# Nanobody design against a PIN domain-containing protein

Target, a PIN domain-containing protein: MKVELRLPAEAPANEPARPVVVDTNVALDLLIFSDPRTAPLRTLLAQGRLAWIATQVMRDELERVLAYPHIVERMNYYRVSAEQVLAAFDAQARLVEIAPKVAYVCKDADDQKFIDLAAAHRAILLSKDKAVICMRKRLVNLGADVATEVVWAPANEAAASVLA

Starting nanobody, numbered sequentially along the chain: EVQLVESGGGQVETGGSLRLSCQASGSISSIILMAWFRQRPGKEREFVATIDYSDDSTTYGSSVKGRFTISRDNAKSTVYLQMNSLKPEDTAVYYCYADWRGGLSWGQGTQVTVSS

Predicted starting complex, target first:
Amino acid sequence: MKVELRLPAEAPANEPARPVVVDTNVALDLLIFSDPRTAPLRTLLAQGRLAWIATQVMRDELERVLAYPHIVERMNYYRVSAEQVLAAFDAQARLVEIAPKVAYVCKDADDQKFIDLAAAHRAILLSKDKAVICMRKRLVNLGADVATEVVWAPANEAAASVLA
Amino acid sequence: EVQLVESGGGQVETGGSLRLSCQASGSISSIILMAWFRQRPGKEREFVATIDYSDDSTTYGSSVKGRFTISRDNAKSTVYLQMNSLKPEDTAVYYCYADWRGGLSWGQGTQVTVSS
Repeated sequence: MKVELRLPAEAPANEPARPVVVDTNVALDLLIFSDPRTAPLRTLLAQGRLAWIATQVMRDELERVLAYPHIVERMNYYRVSAEQVLAAFDAQARLVEIAPKVAYVCKDADDQKFIDLAAAHRAILLSKDKAVICMRKRLVNLGADVATEVVWAPANEAAASVLA
Repeated sequence: EVQLVESGGGQVETGGSLRLSCQASGSISSIILMAWFRQRPGKEREFVATIDYSDDSTTYGSSVKGRFTISRDNAKSTVYLQMNSLKPEDTAVYYCYADWRGGLSWGQGTQVTVSS
């Protein structure tokens, strides 16, 4: 399932950073796999147009996932250690307080924390989990935009967005 | 670890040009993205340009687009910022930045001064 969030490549001079919540699988794509589909996310974080927020519980989950055998194998391929991945997370994500639970319950209980945080901060939520994506319309009403990836808006779409 | 050293800063008149260089060393094969930032007097550090190593795509801040060009030379492990049509408001300390698998690295900065 693919849900794209389109953002313009040009950095606005005075736009405040929008918070982004990143589930564990997208964090692995960004920090270990360097998946080309995360290149816009990486650029937006570097530009300061998105601000990566997370809770300690989410960091703890990442740390546990880095010990899974198939993730260890992938880290060996990319020649990165779990310690390095956590350091990269710590350099880029800002730890915030755990958010209150929202009324909308995710079928995947392990993903509820990401939904709660995105709603509390009116954030972008990046997740590849169908259970999270299915909640997209409900979360829009709370100000959260759920997507599987961020992409650069086409030049003509970017111009139309500026005029709107 | 990735270390970054900037060079090429200096004083130039309005309308002039400068080329900044940033040489990376250490774990350079782990670099994913390079960028330039600047800090103008009394202002917060701001984004200038990025180059993503996965596809060589580039982005620019609105105040520099069309005047500045980021590029790289893989053989020299170096990223450049070509700055043309310089204005007094481009006066700043320019910082090189690397996103690499082990974290983020910043250079020490190089001063650019554009006189009227």

All structures and effects on binding here come from computer prediction, not measurement.

## 1. I32F, D56G, T59I

Together these swaps give stronger predicted binding. In CDR1, the larger F32 keeps I32's contact with target R42 and also reaches target L31 and S34. In CDR2, position 56 has no steady contact before or after, while I59 retains target W152 but loses T43 and the hydrogen bond to Q47. Binder T50 also lets go of target T43, and binder R101 of its hydrogen bond to target S34. The wider aromatic contact may help, but no swap is isolated. All three carry forward.

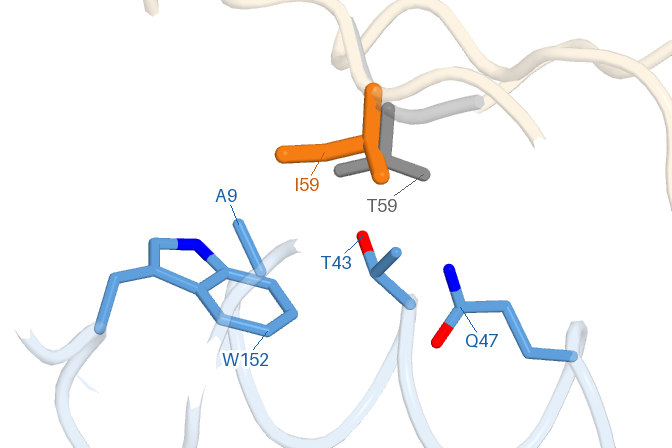
T59I near target T43, Q47 and W152, with the old side chain gray, the new one orange and target residues blue. Each close-up shows one of several predicted models, with close polar atoms joined by dashes; the text follows the consensus of the predictions, so the two can differ.

## 2. F32Y, L33A

Predicted binding is far weaker than for the running best, and the model cannot place the variant reliably. Alanine removes most of the CDR1 leucine that rests against target R42 and T43, while tyrosine adds a hydroxyl to the neighboring ring. Either could be responsible.

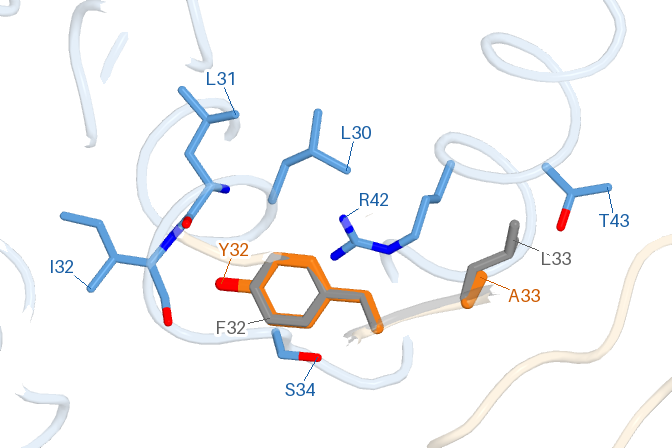
F32Y and L33A laid onto the earlier pose, near target L31, S34, R42 and T43.

## 3. R101D, G103R

This CDR3 pair weakens predicted binding sharply, leaving no dependable pose. Binder R101 hydrogen-bonds to the backbone of target I32 and lies against target I32, Y78 and V80. Short, acidic aspartate is unlikely to reproduce that, and arginine adds bulk where G103 only grazes target A88.

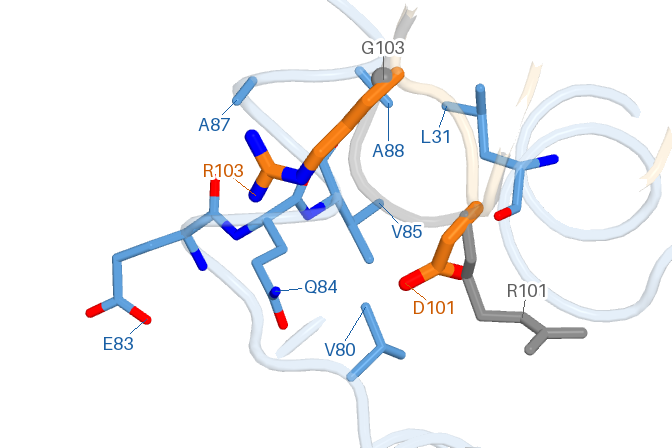
R101D and G103R laid onto the earlier pose, near target V80, Q84 and A88.

## 4. D52K, I59T, L104V

Predicted binding falls far below the running best, with placement uncertain. D52K reverses a CDR2 charge beside target A39, I59T restores threonine by target W152, and L104V shortens the CDR3 leucine covering target A91 and Q92. Their effects cannot be separated here.

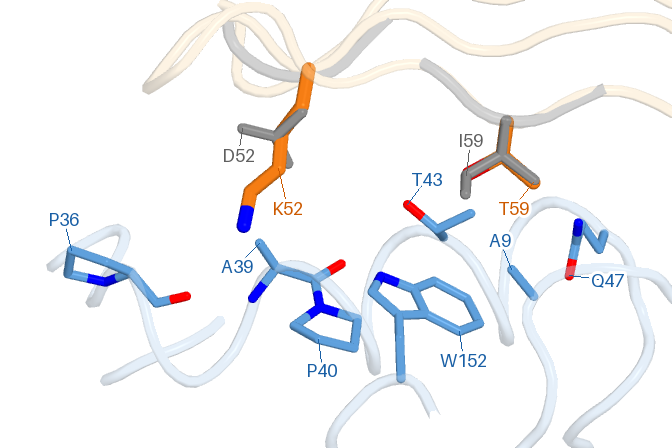
I59T and D52K laid onto the earlier pose, near target A39, T43, Q47 and W152.

## 5. F32W, G103S, L104I

The result is much weaker predicted binding. W32 adds target L30 to the ring's contacts, but S103 and I104 hold nothing steadily. Binder R101 loses target Y78 and its backbone hydrogen bond, and the salt bridge with target R42 passes from binder D99 to D52. The extra CDR1 contact apparently cannot offset a loosened CDR3.

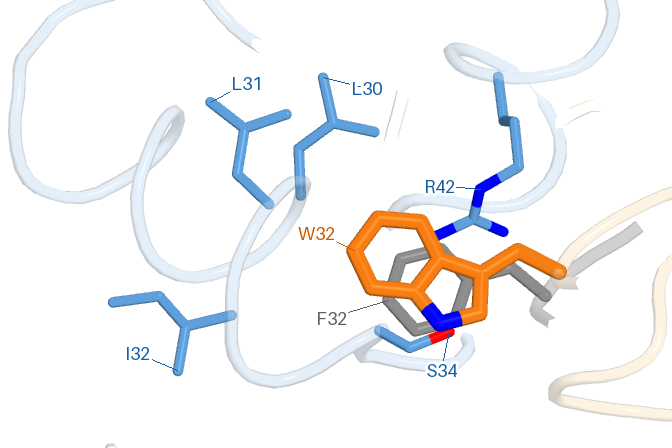
F32W beside target L30, L31, S34 and R42.

## 6. G102S

This swap alone makes predicted binding far weaker. In CDR3, G102 skims target helix residues Q84, A87 and A88, whereas serine settles against Q84 only. Binder T50 and D52 gain packing on target T43 and A39, and the R42 salt bridge again moves from D99 to D52. Even a small side chain seems to shift the binder.

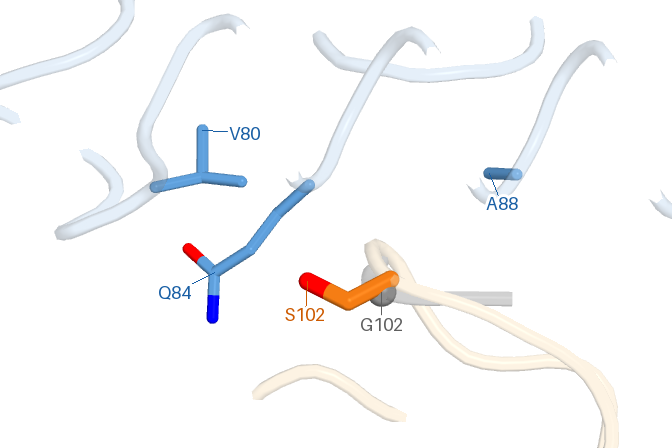
G102S beside target V80, Q84 and A88.

## 7. D52S, L104S

Predicted binding is again much weaker. S52 brushes target A39 just as aspartate did, but S104 loses leucine's hold on target A91 and Q92. That lost nonpolar packing is the likelier cause, although removing the charge at 52 may contribute.

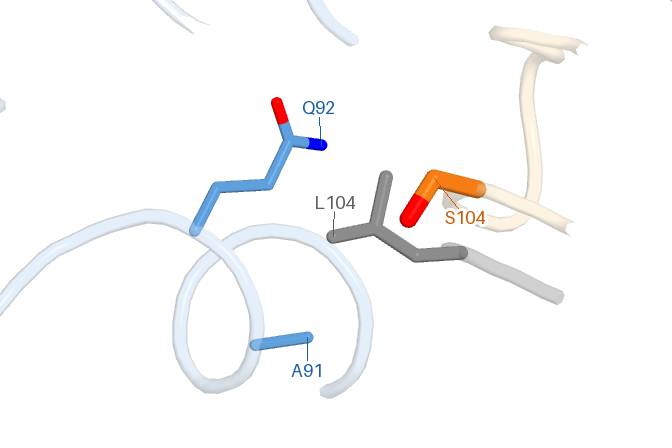
L104S beside target A91 and Q92.

## 8. Y97F, D99E

These conservative CDR3 swaps yield weaker predicted binding. Without its hydroxyl, F97 only brushes target A46. The longer E99 still lies against target R42 but trades its salt bridge for a hydrogen bond to target Q92, and binder D52 pairs with R42 instead. Aspartate's shorter reach may suit that arginine better.

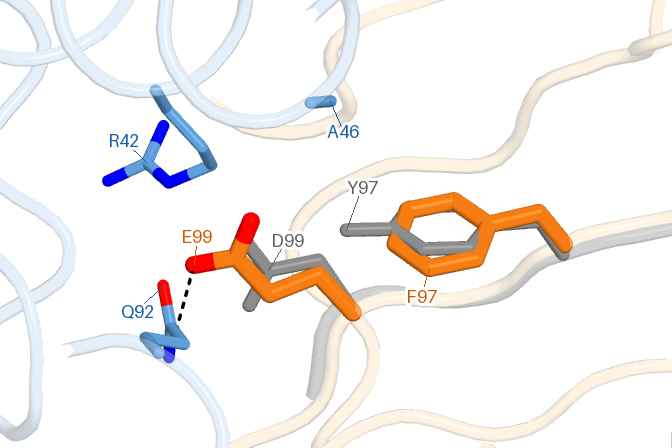
D99E and Y97F near target R42, A46 and Q92.

## 9. G102R

Predicted binding becomes far weaker, and no trustworthy pose emerges. Arginine puts a long, charged chain where binder G102 passes close to target Q84, A87 and A88. As with serine, space may be lacking, or the loop may need glycine's flexible backbone.

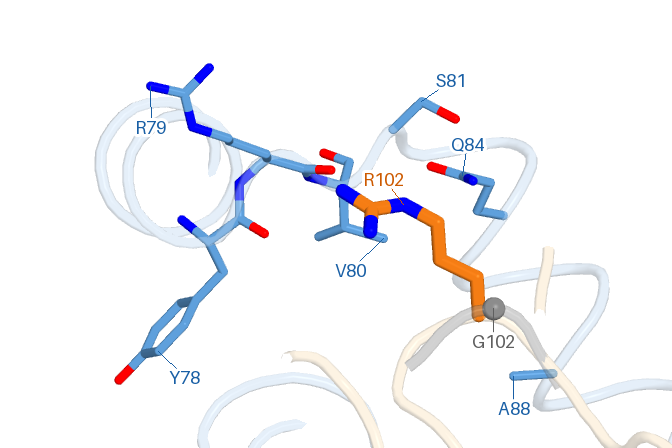
G102R laid onto the earlier pose, near target V80, Q84 and A88.

## 10. I59T

Restoring threonine strengthens predicted binding, and this becomes the running best. Binder T59 gives up target W152 but regains packing on T43 and the hydrogen bond to Q47. Its hydroxyl, which isoleucine lacks, plausibly suits these polar helix residues. This suggests the gain in step 1 came from I32F, D56G or both.

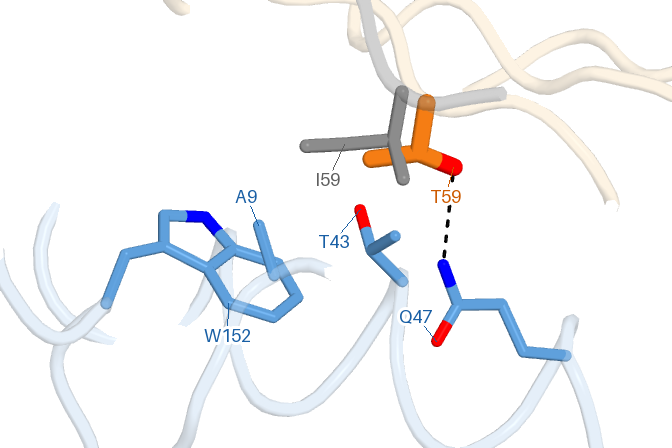
I59T near target T43, Q47 and W152.

## 11. D99K, R101K

With two lysines, predicted binding is far weaker and the pose unresolved. K99 puts a positive charge where aspartate paired with target R42, probably causing repulsion. K101 keeps its charge but lacks the flat guanidinium group of the arginine that bonded to target I32's backbone and lay along Y78 and V80.

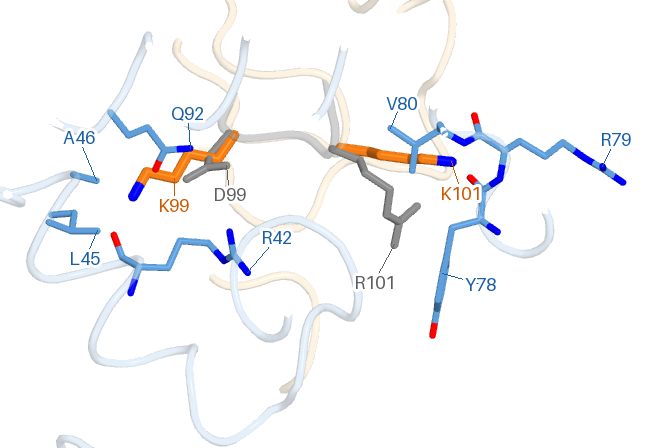
R101K and D99K laid onto the earlier pose, near target R42, Y78 and V80.

## 12. F32Y

One added hydroxyl leaves predicted binding much weaker. Binder Y32 keeps target S34 and R42 but loses L31, and binder R101 moves its backbone hydrogen bond from target I32 to Y78. The pocket may not tolerate a longer, polar-tipped ring. This swap could by itself account for the decline in step 2.

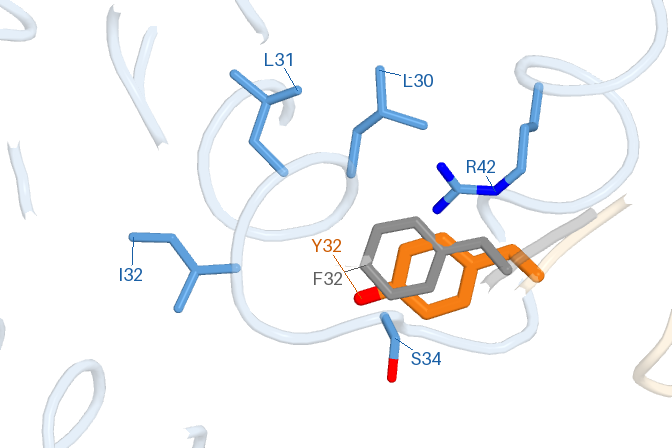
F32Y beside target L31, I32, S34 and R42.

## 13. G102N

Asparagine also gives far weaker predicted binding, without a reliable placement. Binder G102 makes only glancing contact with target Q84 and A88, yet small, medium and long replacements all fare badly. Its value probably lies in having no side chain.

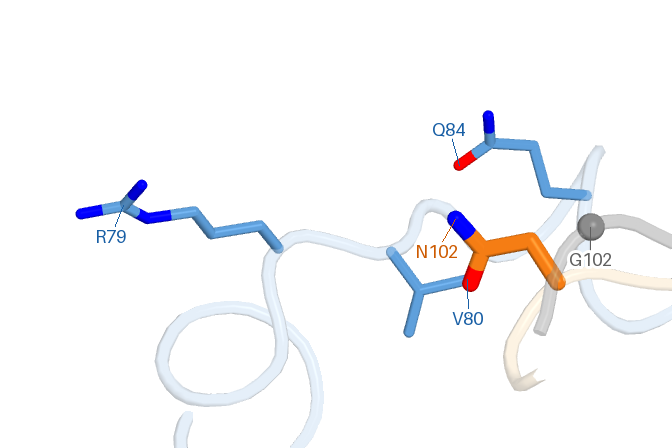
G102N near target R79, V80 and Q84.

## 14. S54I, L104Y

Predicted binding ends up much weaker than for the running best. In CDR2, I54 packs against target P36, where serine only grazed A39. Y104 keeps target A91 but loses Q92. Binder Y97 leaves target A46, while R101 gains a hydrogen bond to target S34. Tyrosine may be too bulky at 104, though I54 could share the blame.

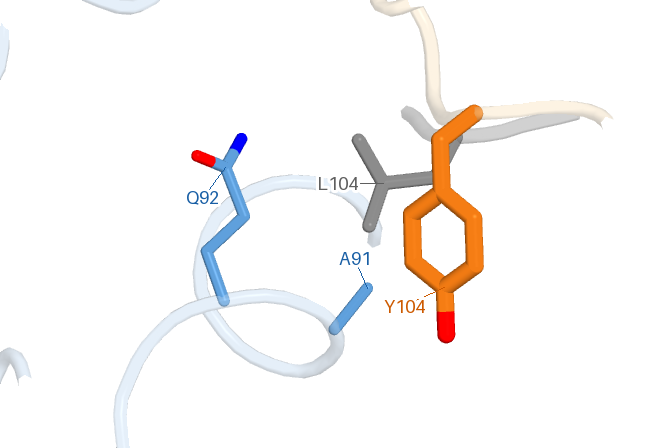
L104Y beside target A91 and Q92.

## 15. D52L, W100F

Predicted binding is stronger, and both swaps are kept. Binder L52 lightly touches target A39 and T43, as aspartate did, and now R42 too. Position 100 in CDR3 has no steady target contact with either ring. Binder L33 takes over target A46 from Y97. These small changes do not clearly explain the gain or show which swap supplies it.

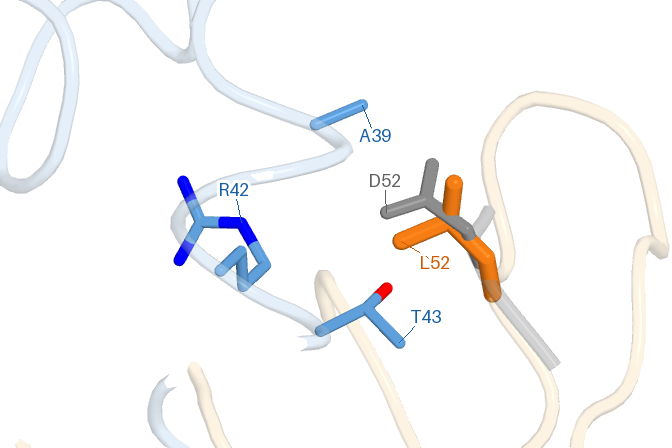
D52L beside target A39, R42 and T43.

## What this target wants

The best design overall comes from step 15. It carries I32F, D52L, D56G and W100F, with a confidently modelled interface and far stronger predicted binding than the start.

Final nanobody: EVQLVESGGGQVETGGSLRLSCQASGSISSIFLMAWFRQRPGKEREFVATILYSDGSTTYGSSVKGRFTISRDNAKSTVYLQMNSLKPEDTAVYYCYADFRGGLSWGQGTQVTVSS

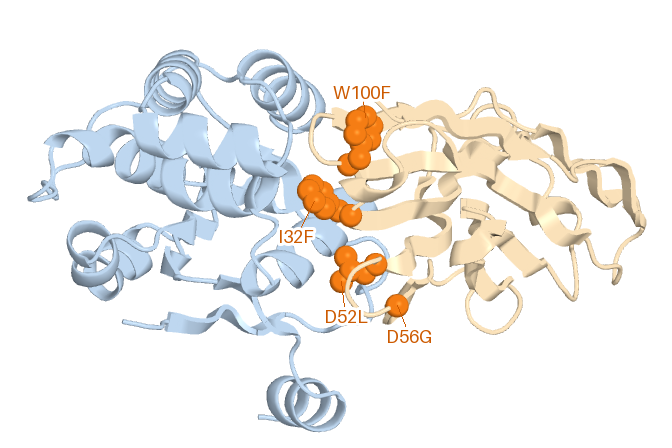
The final complex, with the target pale blue, the binder pale orange and side chains that differ from the start as orange spheres.

The predictions favor surrounding target R42 with binder F32, a plain aromatic ring, L33, an aliphatic chain that also covers target T43 and A46, and D99, a short acid forming a salt bridge. Target Q47 takes a hydrogen bond from binder T59 and packing from framework F47, while framework K65 pairs with target E10.

In CDR3, they favor arginine at 101 against target I32, Y78 and V80, glycine at 102, and leucine at 104 over target A91 and Q92. Binder L52, G56 and F100 belong to improved designs, but their individual roles are untested.

The predictions disfavor tyrosine at binder position 32, isoleucine at 59 and every side chain tried at 102. Replacing binder L33, D99, R101, G103 or L104 also looks risky, though each was changed only alongside other swaps.